An arginine on a helix of the target, a glycosyltransferase, stands out in a site otherwise rich in glutamates, with small hydrophobic patches and a glycine-containing loop. The binder is an antibody Fv. All structures and binding effects described here are computed predictions, and none has been measured.

Target sequence: MAKLGIVLATYNEAGNLPVLVETLEELLASADFRVFVVDDNSPDGTSEVAKGLASRYGNISLITRPGKLGLGSALRDGMSAALADGCAYVLTMDADLSHAPQDVPRLLGL

Starting design: VH: EVQLQQSGAELVRPGALVKLSCKASGFKHTRGQLHWVKQRPEQGLELIGWILPYNDNIIYDPKFQDKASITADTSSNTAYLQLSSLTSEDTAVYYCARPNLLMTLYWGQGTTLTVSS VL: DIKMTQSPSSMSASLGESVTITCKASRDITNFLSWYQQKPWKSPKTLIYYTSYLADGVPSRFSGSGSGQDYSLTISSLESDDTATYYCLQELRDPYTFGSGTKLELK

Backbone model:
């Protein structure tokens, strides 16, 4: 069973992140997956929210960066962490709910 | 359907040790915490701690750290709460609770423990 | 530990009135706050999670609000079935902590 990495690049997403993560945990209940939250030191407490979610679910990793370093570098950091964790597939998503998390099972053939 | 089935009522003497159980069934995944909560008669709810069976992480409220031991058996989907050196202060209903959807906790029916001399 | 100061400890109100129960956290809990209803001899039941979201099957006369350290539960148009003890719970920082409870009695 191939392990999936989901990379979330976040800045000021404290409000959206809990709903997105909870939705992914339900939709991917049968999948072997891990979420990698890459937060650019958000002033709204996004990292604290991500830590709370990581405490609640065993498959969430948080990467906190010192400030906004651009979306591309956030995705590269998250993908590197996913590959180091042994993920066979990596999917990137925005944490602002602009992508439909309900599409993830379909994209994976689930 | 989702259920948390707790073990039956216990009547024990002071100084004894007891092990309570909570069996989960019908949940879609095992990545969530399993909580133990104490409620003394006509008192409020107190978290004892939780276990995350996915990675065996365990957290205790410090006031229970020398009283309680939480374990889980993932093969049977059962969590356990062991209470030691029982006193009358341990007389309570003990609940297990586990997240289902969107941070909503499902609660077991409760196990009444009576510590009587 | 995050301390949850819940008030009032008890209250009486009439059918059809609105009441508000508050919880104040000792630190910012970033909306990781839930509300539970417990009737005598029953397990608690989730009313509201993540500050303001109603759990399935909960009537819309229940509502939650707040941010930072200050949170409230409002019950509008009180019904006799609302006689219960209500608890808040913060779930941001370990160990998670309950408020001390609010006993609501009608009439």
């Amino acid at each position: 069973m191939a392990k999936l990495g989901i990379v979330l690049a976040t800045y000021n997403e404290a409000g959206n992140l809990p709903v997105l993560v909870e939705t992914l945990e339900e939709l991917l209940a049968s999948a072997d997956f891990r979420v990698f939250v890459v937060d650019d030191n958000s002033p709204d407490g996004t990292s604290e929210v991500a830590k709370g979610l990581a405490s609640r679910y065993g498959n969430i990793s948080l990467i906190t960066r010192p400030g906004k370093l651009g979306l591309g570098s956030a995705l590269r950091d998250g993908m590197s962490a996913a590959l180091a964790d042994g993920c066979a597939y990596v999917l990137t998503m925005d944490a602002d709910l602009s992508h439909a998390p309900q599409d993830v099972p379909r994209l994976l053939g689930l | 359907e989702v259920q948390l089935q707790q073990s039956g009522a216990e009547l024990v003497r002071p100084g004894a040790l007891v092990k309570l159980s909570c069996k989960a069934s019908g949940f879609k995944h095992t990545r969530g915490q399993l909580h133990w909560v104490k409620q003394r008669p006509e008192q409020g709810l107190e978290l004892i701690g939780w276990i995350l069976p996915y990675n065996d992480n365990i957290i205790y409220d410090p006031k229970f750290q020398d009283k309680a031991s939480i374990t889980a058996d993932t093969s049977s989907n059962t969590a356990y709460l062991q209470l030691s050196s029982l006193t009358s202060e341990d007389t309570a209903v003990y609940y297990c609770a586990r997240p289902n959807l969107l941070m909503t906790l499902y609660w077991g029916q409760g196990t009444t423990l009576t510590v009587s001399s | 530990d995050i301390k949850m100061t819940q008030s009032p400890s008890s209250m009486s109100a009439s059918l059809g009135e609105s009441v508000t129960i508050t919880c104040k956290a000792s630190r910012d809990i970033t909306n990781f706050l839930s509300w539970y209803q417990q009737k005598p001899w029953k397990s608690p039941k989730t009313l509201i999670y993540y500050t303001s979201y109603l759990a399935d099957g909960v009537p819309s006369r229940f509502s939650g609000s707040g941010s930072g350290q200050d949170y409230s539960l409002t019950i509008s148009s009180l019904e006799s079935d609302d006689t219960a003890t209500y608890y808040c719970l913060q779930e941001l920082r370990d160990p998670y902590t309950f408020g001390s409870g609010t006993k609501l009695e009608l009439k």

Binder residues carry HC for the heavy chain or LC for the light chain, and residues without a prefix belong to the target. Numbering is sequential along each chain and follows no antibody scheme. Each trial mutates the incumbent, the best design so far.

## Trial 1: HC M103E and LC E91D

HC M103 in CDR-H3 lies against E22 and R56, and LC E91 in CDR-L3 forms a salt bridge with R56. What do HC M103E and LC E91D do together?

They are predicted to weaken binding and are dropped. No reliable pose emerges. A new carboxylate beside E22 may be repelled, but the two effects cannot be separated here.

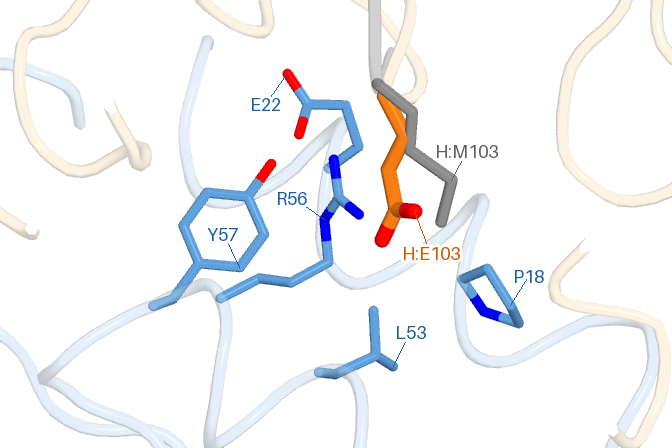
HC M103E near E22, R56 and Y57, with the old side chain gray, the new one orange and target residues blue. These views use one predicted model apiece and draw its polar contacts as dashes; some don't hold up in repeat predictions, and the text doesn't count them.

## Trial 2: HC Q33L and LC R93K

HC Q33 in CDR-H1 hydrogen-bonds to the S55 backbone and touches R56, while LC R93 in CDR-L3 pairs with E48. How does HC Q33L with LC R93K fare?

The pair underperforms in silico, and its placement is uncertain. Lysine keeps the positive charge, but leucine cannot make glutamine's hydrogen bond, which is one possible cause.

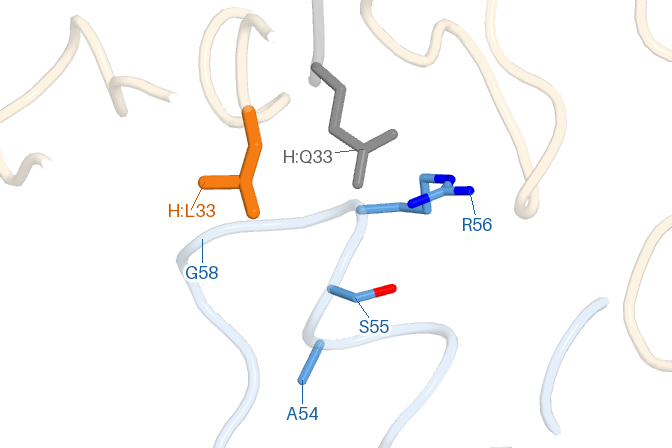
HC Q33L beside S55 and R56.

## Trial 3: LC F32Y and LC Y53R

LC F32 in CDR-L1 covers P18, V49 and L53, and LC Y53 in CDR-L2 grazes V19. What follows from LC F32Y plus LC Y53R?

Computed binding is about level, so the incumbent stays. LC Y32 keeps P18 and V49 but loses L53, LC R53 skims G15 and V19, and HC W50 now meets S55. Small gains and losses may cancel.

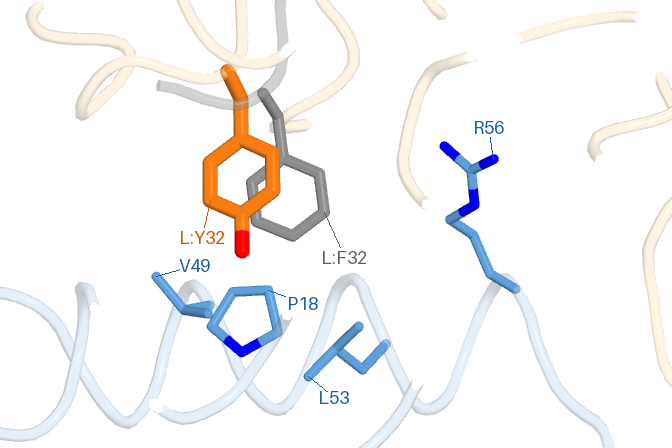
LC F32Y with P18, V49 and L53.

## Trial 4: HC K28T and HC M103E

HC K28 in CDR-H1 makes a salt bridge with E26, and HC M103 rests on E22 and R56. What happens with HC K28T and HC M103E?

Computed binding goes down, with no dependable pose. Both mutations make the binder more negative, which probably suits this acidic helix poorly.

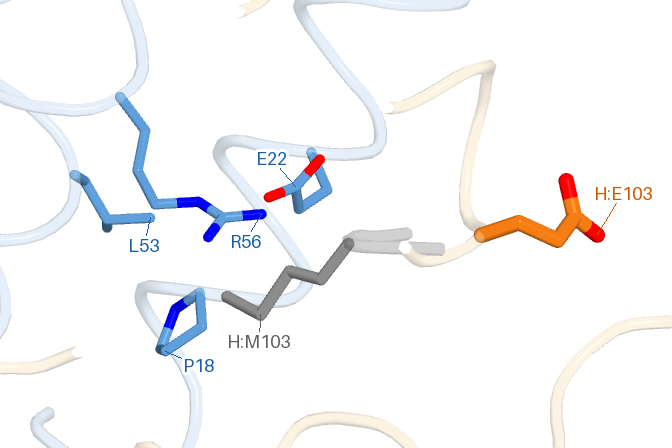
HC M103E laid onto the earlier design's pose, near E22 and R56.

## Trial 5: HC H29K and LC R93T

HC H29 in CDR-H1 contacts A29 and Y57, while LC R93 bridges to E48. How do HC H29K and LC R93T affect the design?

This combination is predicted to weaken binding, and its geometry is unresolved. Threonine cannot replace the salt bridge, though the lysine may also contribute.

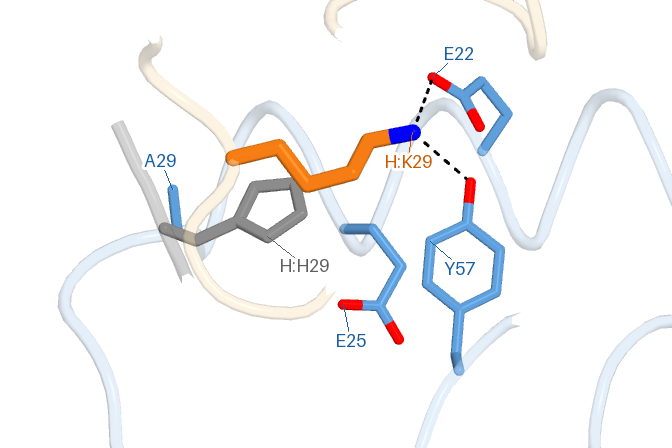
HC H29K near E25, A29 and Y57.

## Trial 6: HC L52G

HC L52 in CDR-H2 sits against G58. What happens when HC L52G removes its side chain?

The variant underperforms in silico and cannot be placed reliably. Glycine offers little packing surface and loosens the backbone, and either could account for the loss.

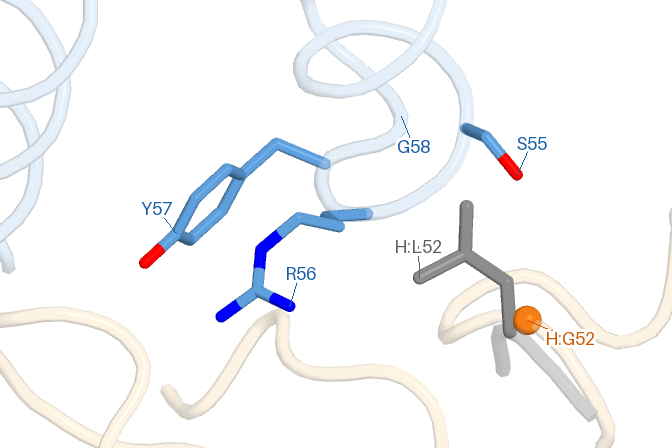
HC L52G overlaid on the earlier design's pose, beside Y57 and G58.

## Trial 7: LC Y50L

LC Y50 in CDR-L2 hydrogen-bonds to the A14 backbone and leans on P18. What does LC Y50L do?

It is predicted to strengthen binding and is carried forward. Leucine keeps the P18 contact without the hydrogen bond. Elsewhere, HC L102 meets E22, HC M103 gains a backbone hydrogen bond to E22, and LC Y53 settles against V19. The smaller side chain may let neighboring loops sit closer.

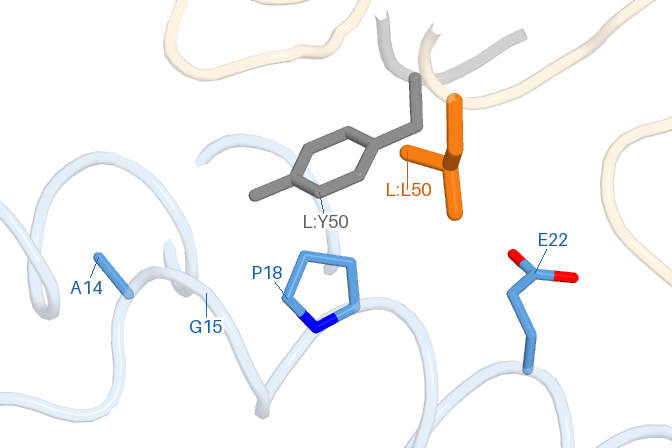
LC Y50L with A14, P18 and E22.

## Trial 8: HC Y54L

HC Y54 in CDR-H2 lies across G58 and N59. How does the same kind of swap, HC Y54L, fare here?

Computed binding goes down. Leucine reaches G58 but not N59, suggesting that a broad, flat ring covers this loop better.

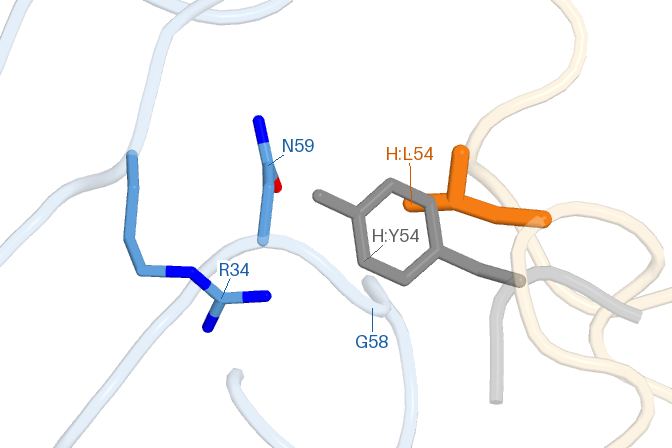
HC Y54L beside G58 and N59.

## Trial 9: HC Q33R and HC L101G

HC Q33 hydrogen-bonds to the backbone and side chain of S55 and touches R56, while HC L101 in CDR-H3 rests on E26. What comes of HC Q33R with HC L101G?

The pair underperforms by a wide margin in silico and yields no trustworthy pose. Arginine may crowd or repel R56, and glycine gives up the packing against E26. Either could dominate.

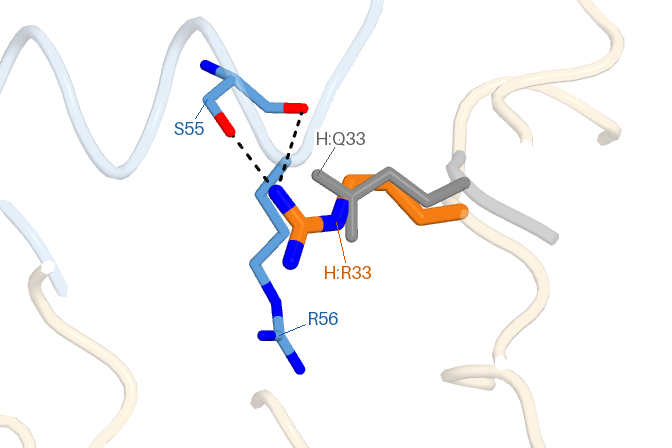
HC Q33R near S55 and R56.

## Trial 10: HC Y54E and LC Y53L

HC Y54 covers G58 and N59, and LC Y53 contacts V19. What if HC Y54E and LC Y53L replace both rings?

Computed binding goes down sharply, leaving the pose uncertain. Glutamate plausibly substitutes poorly for a ring and adds charge toward an acidic target, but its share of the loss is unknown.

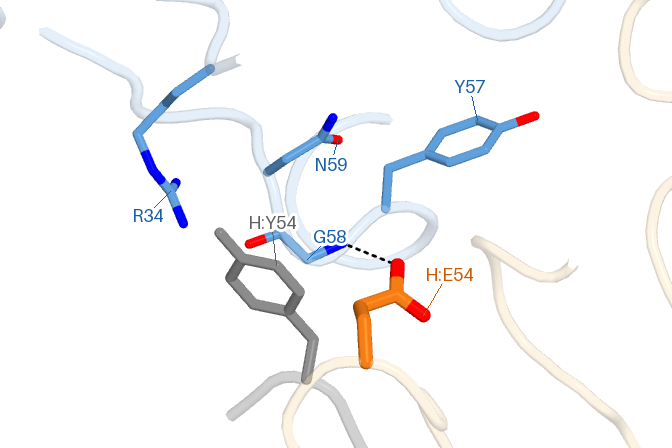
HC Y54E with Y57, G58 and N59.

## Trial 11: HC L101Q

HC L101 is a nonpolar residue lying against the charged E26. How does the polar replacement HC L101Q perform?

It is predicted to weaken binding greatly. No reliable structure shows why, but glutamate has a nonpolar stem, and leucine may fit against it better than an amide does.

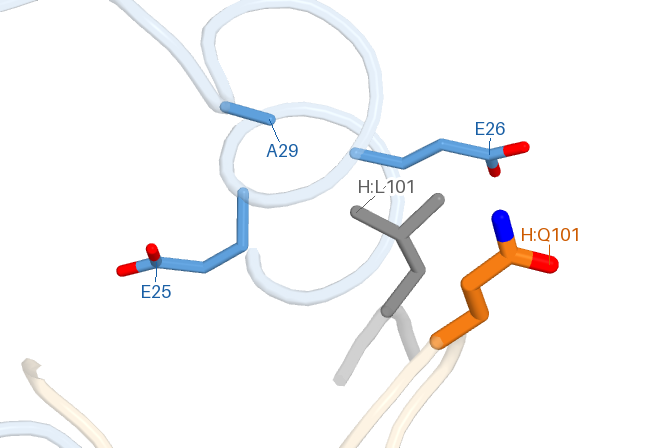
HC L101Q placed on the earlier design's pose, near E25, E26 and A29.

## Trial 12: LC T30Y

LC T30 in CDR-L1 only brushes V49. What does the larger side chain of LC T30Y do?

The variant outperforms in silico and becomes the incumbent. Tyrosine spreads over G45, E48 and V49, and LC D94 regains a hydrogen bond to S55 seen in the starting design. The ring seems to cover surface that threonine cannot reach.

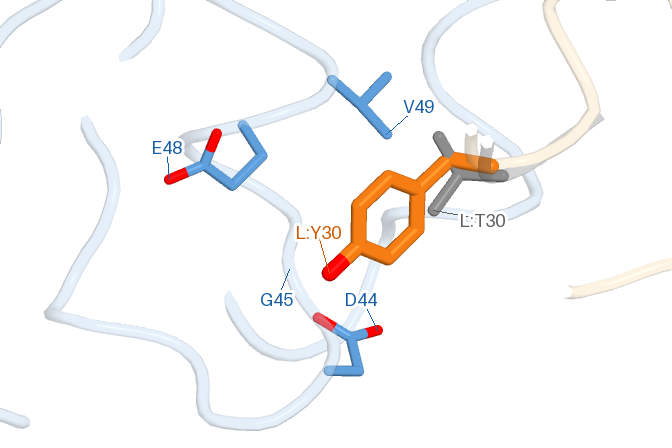
LC T30Y with G45, E48 and V49.

## Trial 13: HC H29S and LC Y53R

In this incumbent, HC H29 has only glancing contact with A29, as does LC Y53 with V19. What results from HC H29S and LC Y53R?

Computed binding goes up, and both mutations stay. HC S29 makes no lasting target contact, while LC R53 lies against V19. LC E91 gains packing with R56, though HC L102 loses a backbone hydrogen bond to E22 and LC F32 loses touch with G52. Added positive charge may help, but the contacts do not clearly explain the gain, and neither mutation is tested alone.

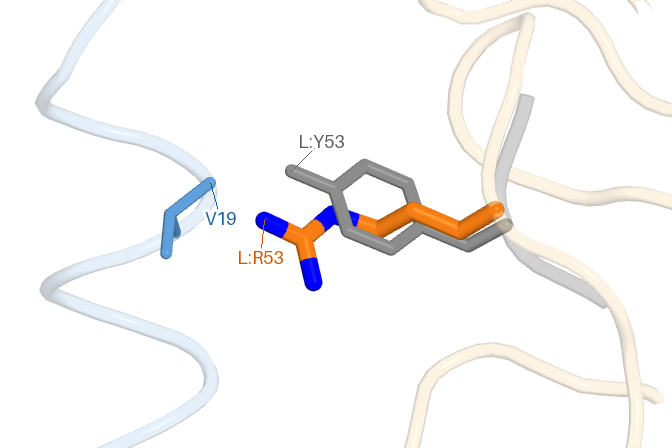
LC Y53R beside V19.

## Trial 14: HC L52N and LC R93H

HC L52 now rests on Y57. LC R93 holds E48 by a salt bridge and a hydrogen bond to its backbone, but also presses against the like-charged K51. Where do HC L52N and LC R93H lead?

Predicted binding is essentially unchanged, and neither is kept. HC N52 hydrogen-bonds to the R56 backbone, and HC Q33 gains a bond to S55. LC H93 scarcely reaches E48, and LC R27 loses its salt bridge there. The new hydrogen bonds may offset the lost charge pairs.

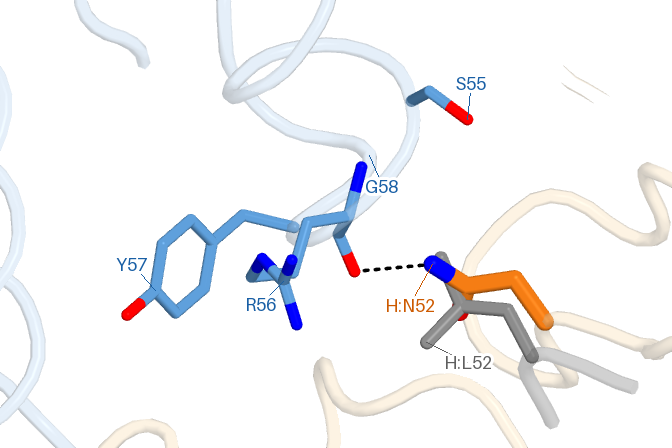
HC L52N near R56 and Y57.

## Trial 15: HC Y54N

HC Y54 still spans G58 and N59. What is the effect of HC Y54N?

It underperforms in silico. Asparagine finds no stable contact with the target, and a new hydrogen bond from LC Y49 to E22 does not compensate. Like the leucine and glutamate variants, this points to a preference for the ring.

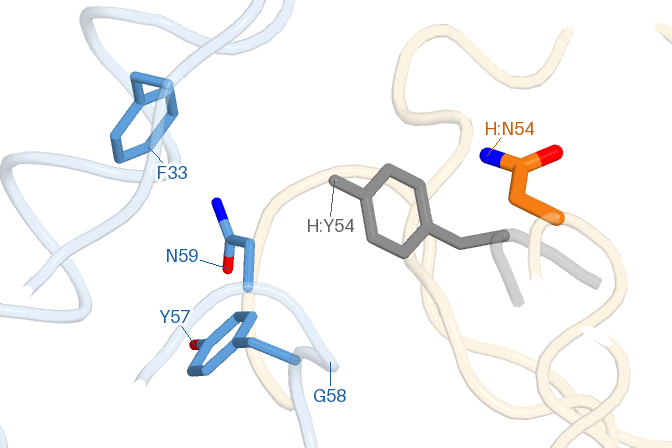
HC Y54N with F33, G58 and N59.

## Trial 16: LC Y49R and LC E91D

The framework residue LC Y49 just reaches E22, while LC E91 lies against R56 and forms a salt bridge with it. How does LC Y49R with LC E91D compare?

Together they are predicted to strengthen binding, and both join the incumbent. LC R49 packs along E22 and forms a salt bridge. LC D91 keeps both interactions with R56 and adds a backbone hydrogen bond. HC L102 gains contact with E26, and LC R93 moves clear of K51.

Better charge pairing is a likely reason, although neither mutation is isolated. LC E91D also appears in the losing pair of trial 1, so a pair's result need not describe each member.

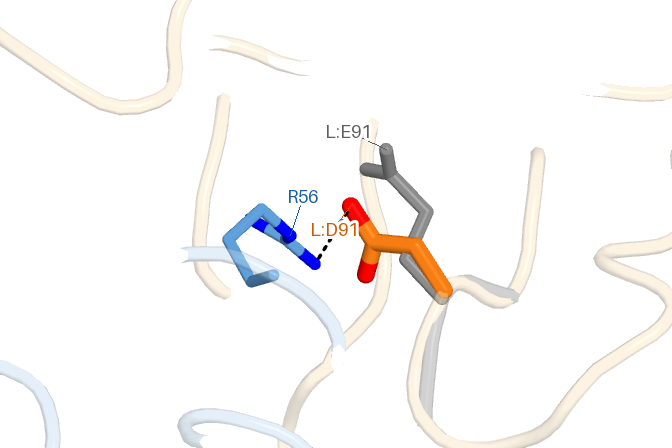
LC E91D beside R56.

## Trial 17: HC N100R

HC N100 in CDR-H3 has no persistent contact with the target. What does a positive charge from HC N100R do?

Computed binding goes down. Arginine also fails to engage the target, while HC M103 loses its backbone hydrogen bond to E22 and LC R49 loses its packing there. The extra bulk or charge may disturb these neighbors.

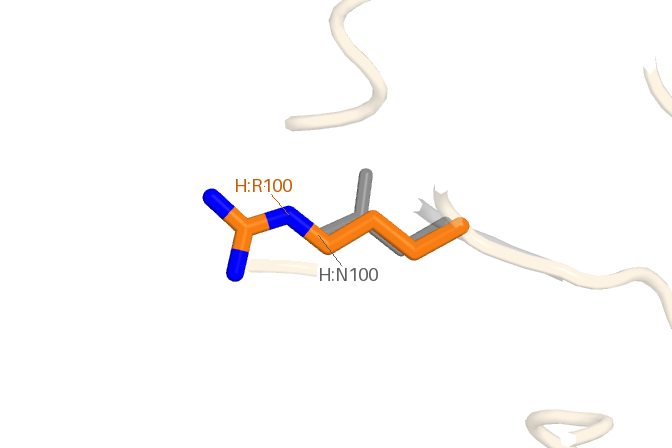
HC N100R, with no target residue close enough to draw.

## Trial 18: HC L52M and LC R49K

HC L52 contacts Y57, and LC R49 holds E22 through both packing and charge. How do the conservative mutations HC L52M and LC R49K fare?

They underperform in silico and are discarded. HC M52 reaches Y57 and G58, while LC K49 keeps the salt bridge but not the packing. LC R53 gains a bridge to E22, yet LC R93 returns against K51, HC R31 loses its hydrogen bond to the L28 backbone, and LC D91 loses packing with R56. These scattered losses may outweigh the gains, and either mutation could be responsible.

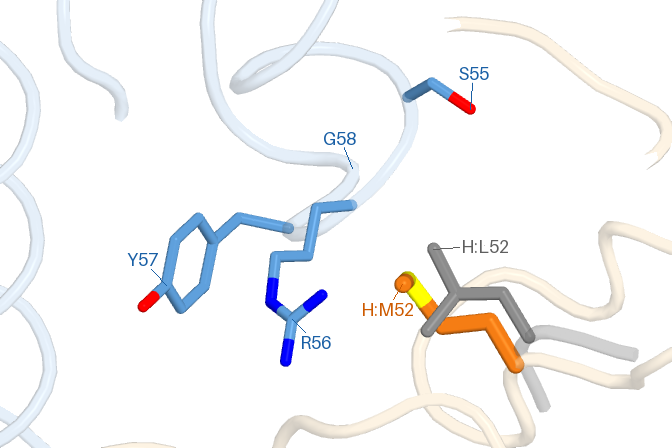
HC L52M with Y57 and G58.

## The resulting design

The overall best is the design from trial 16, which far outperforms the start in silico. It carries HC H29S with LC T30Y, LC Y49R, LC Y50L, LC Y53R and LC E91D.

Final design: VH: EVQLQQSGAELVRPGALVKLSCKASGFKSTRGQLHWVKQRPEQGLELIGWILPYNDNIIYDPKFQDKASITADTSSNTAYLQLSSLTSEDTAVYYCARPNLLMTLYWGQGTTLTVSS VL: DIKMTQSPSSMSASLGESVTITCKASRDIYNFLSWYQQKPWKSPKTLIRLTSRLADGVPSRFSGSGSGQDYSLTISSLESDDTATYYCLQDLRDPYTFGSGTKLELK

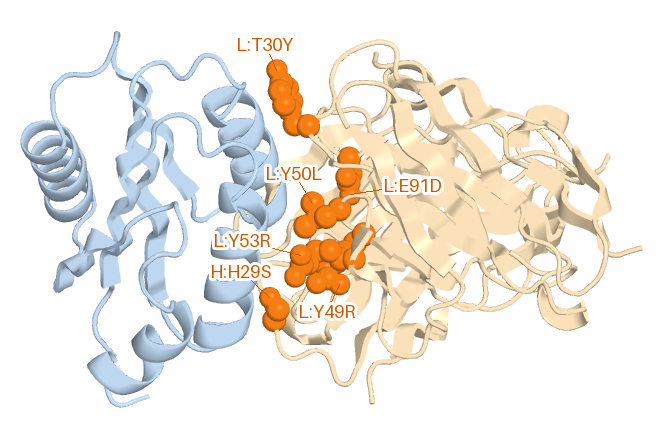
The whole final complex, with the target pale blue, the binder pale orange and side chains that differ from the start as orange spheres.

## What the predictions favor

The predictions favor opposite charges placed directly against the target's. LC D91 meets R56, while LC R49 pairs with E22, HC R31 with E25, and LC R27 and LC R93 with E48. HC R31, never mutated here, also hydrogen-bonds to the backbone of L28, A29 and A31. The polar HC Q33 and LC D94 hold S55.

Packing matters even on the acidic helix, where the nonpolar HC L101, HC L102 and HC M103 cover E22 and E26. Tyrosine is favored at HC 54, over G58 and N59, and at LC 30, over G45, E48 and V49. Leucine is preferred to tyrosine at LC 50 against P18. LC F32 covers the hydrophobic patch of P18, V49 and L53, and HC L52 rests on Y57.

The predictions argue against glutamine at HC 101, glycine at HC 52, loss of the ring at HC 54, and an unpartnered arginine at HC 100. With less certainty, because the evidence comes from paired mutations, they also disfavor glutamate at HC 103 and replacing HC Q33 with leucine or arginine.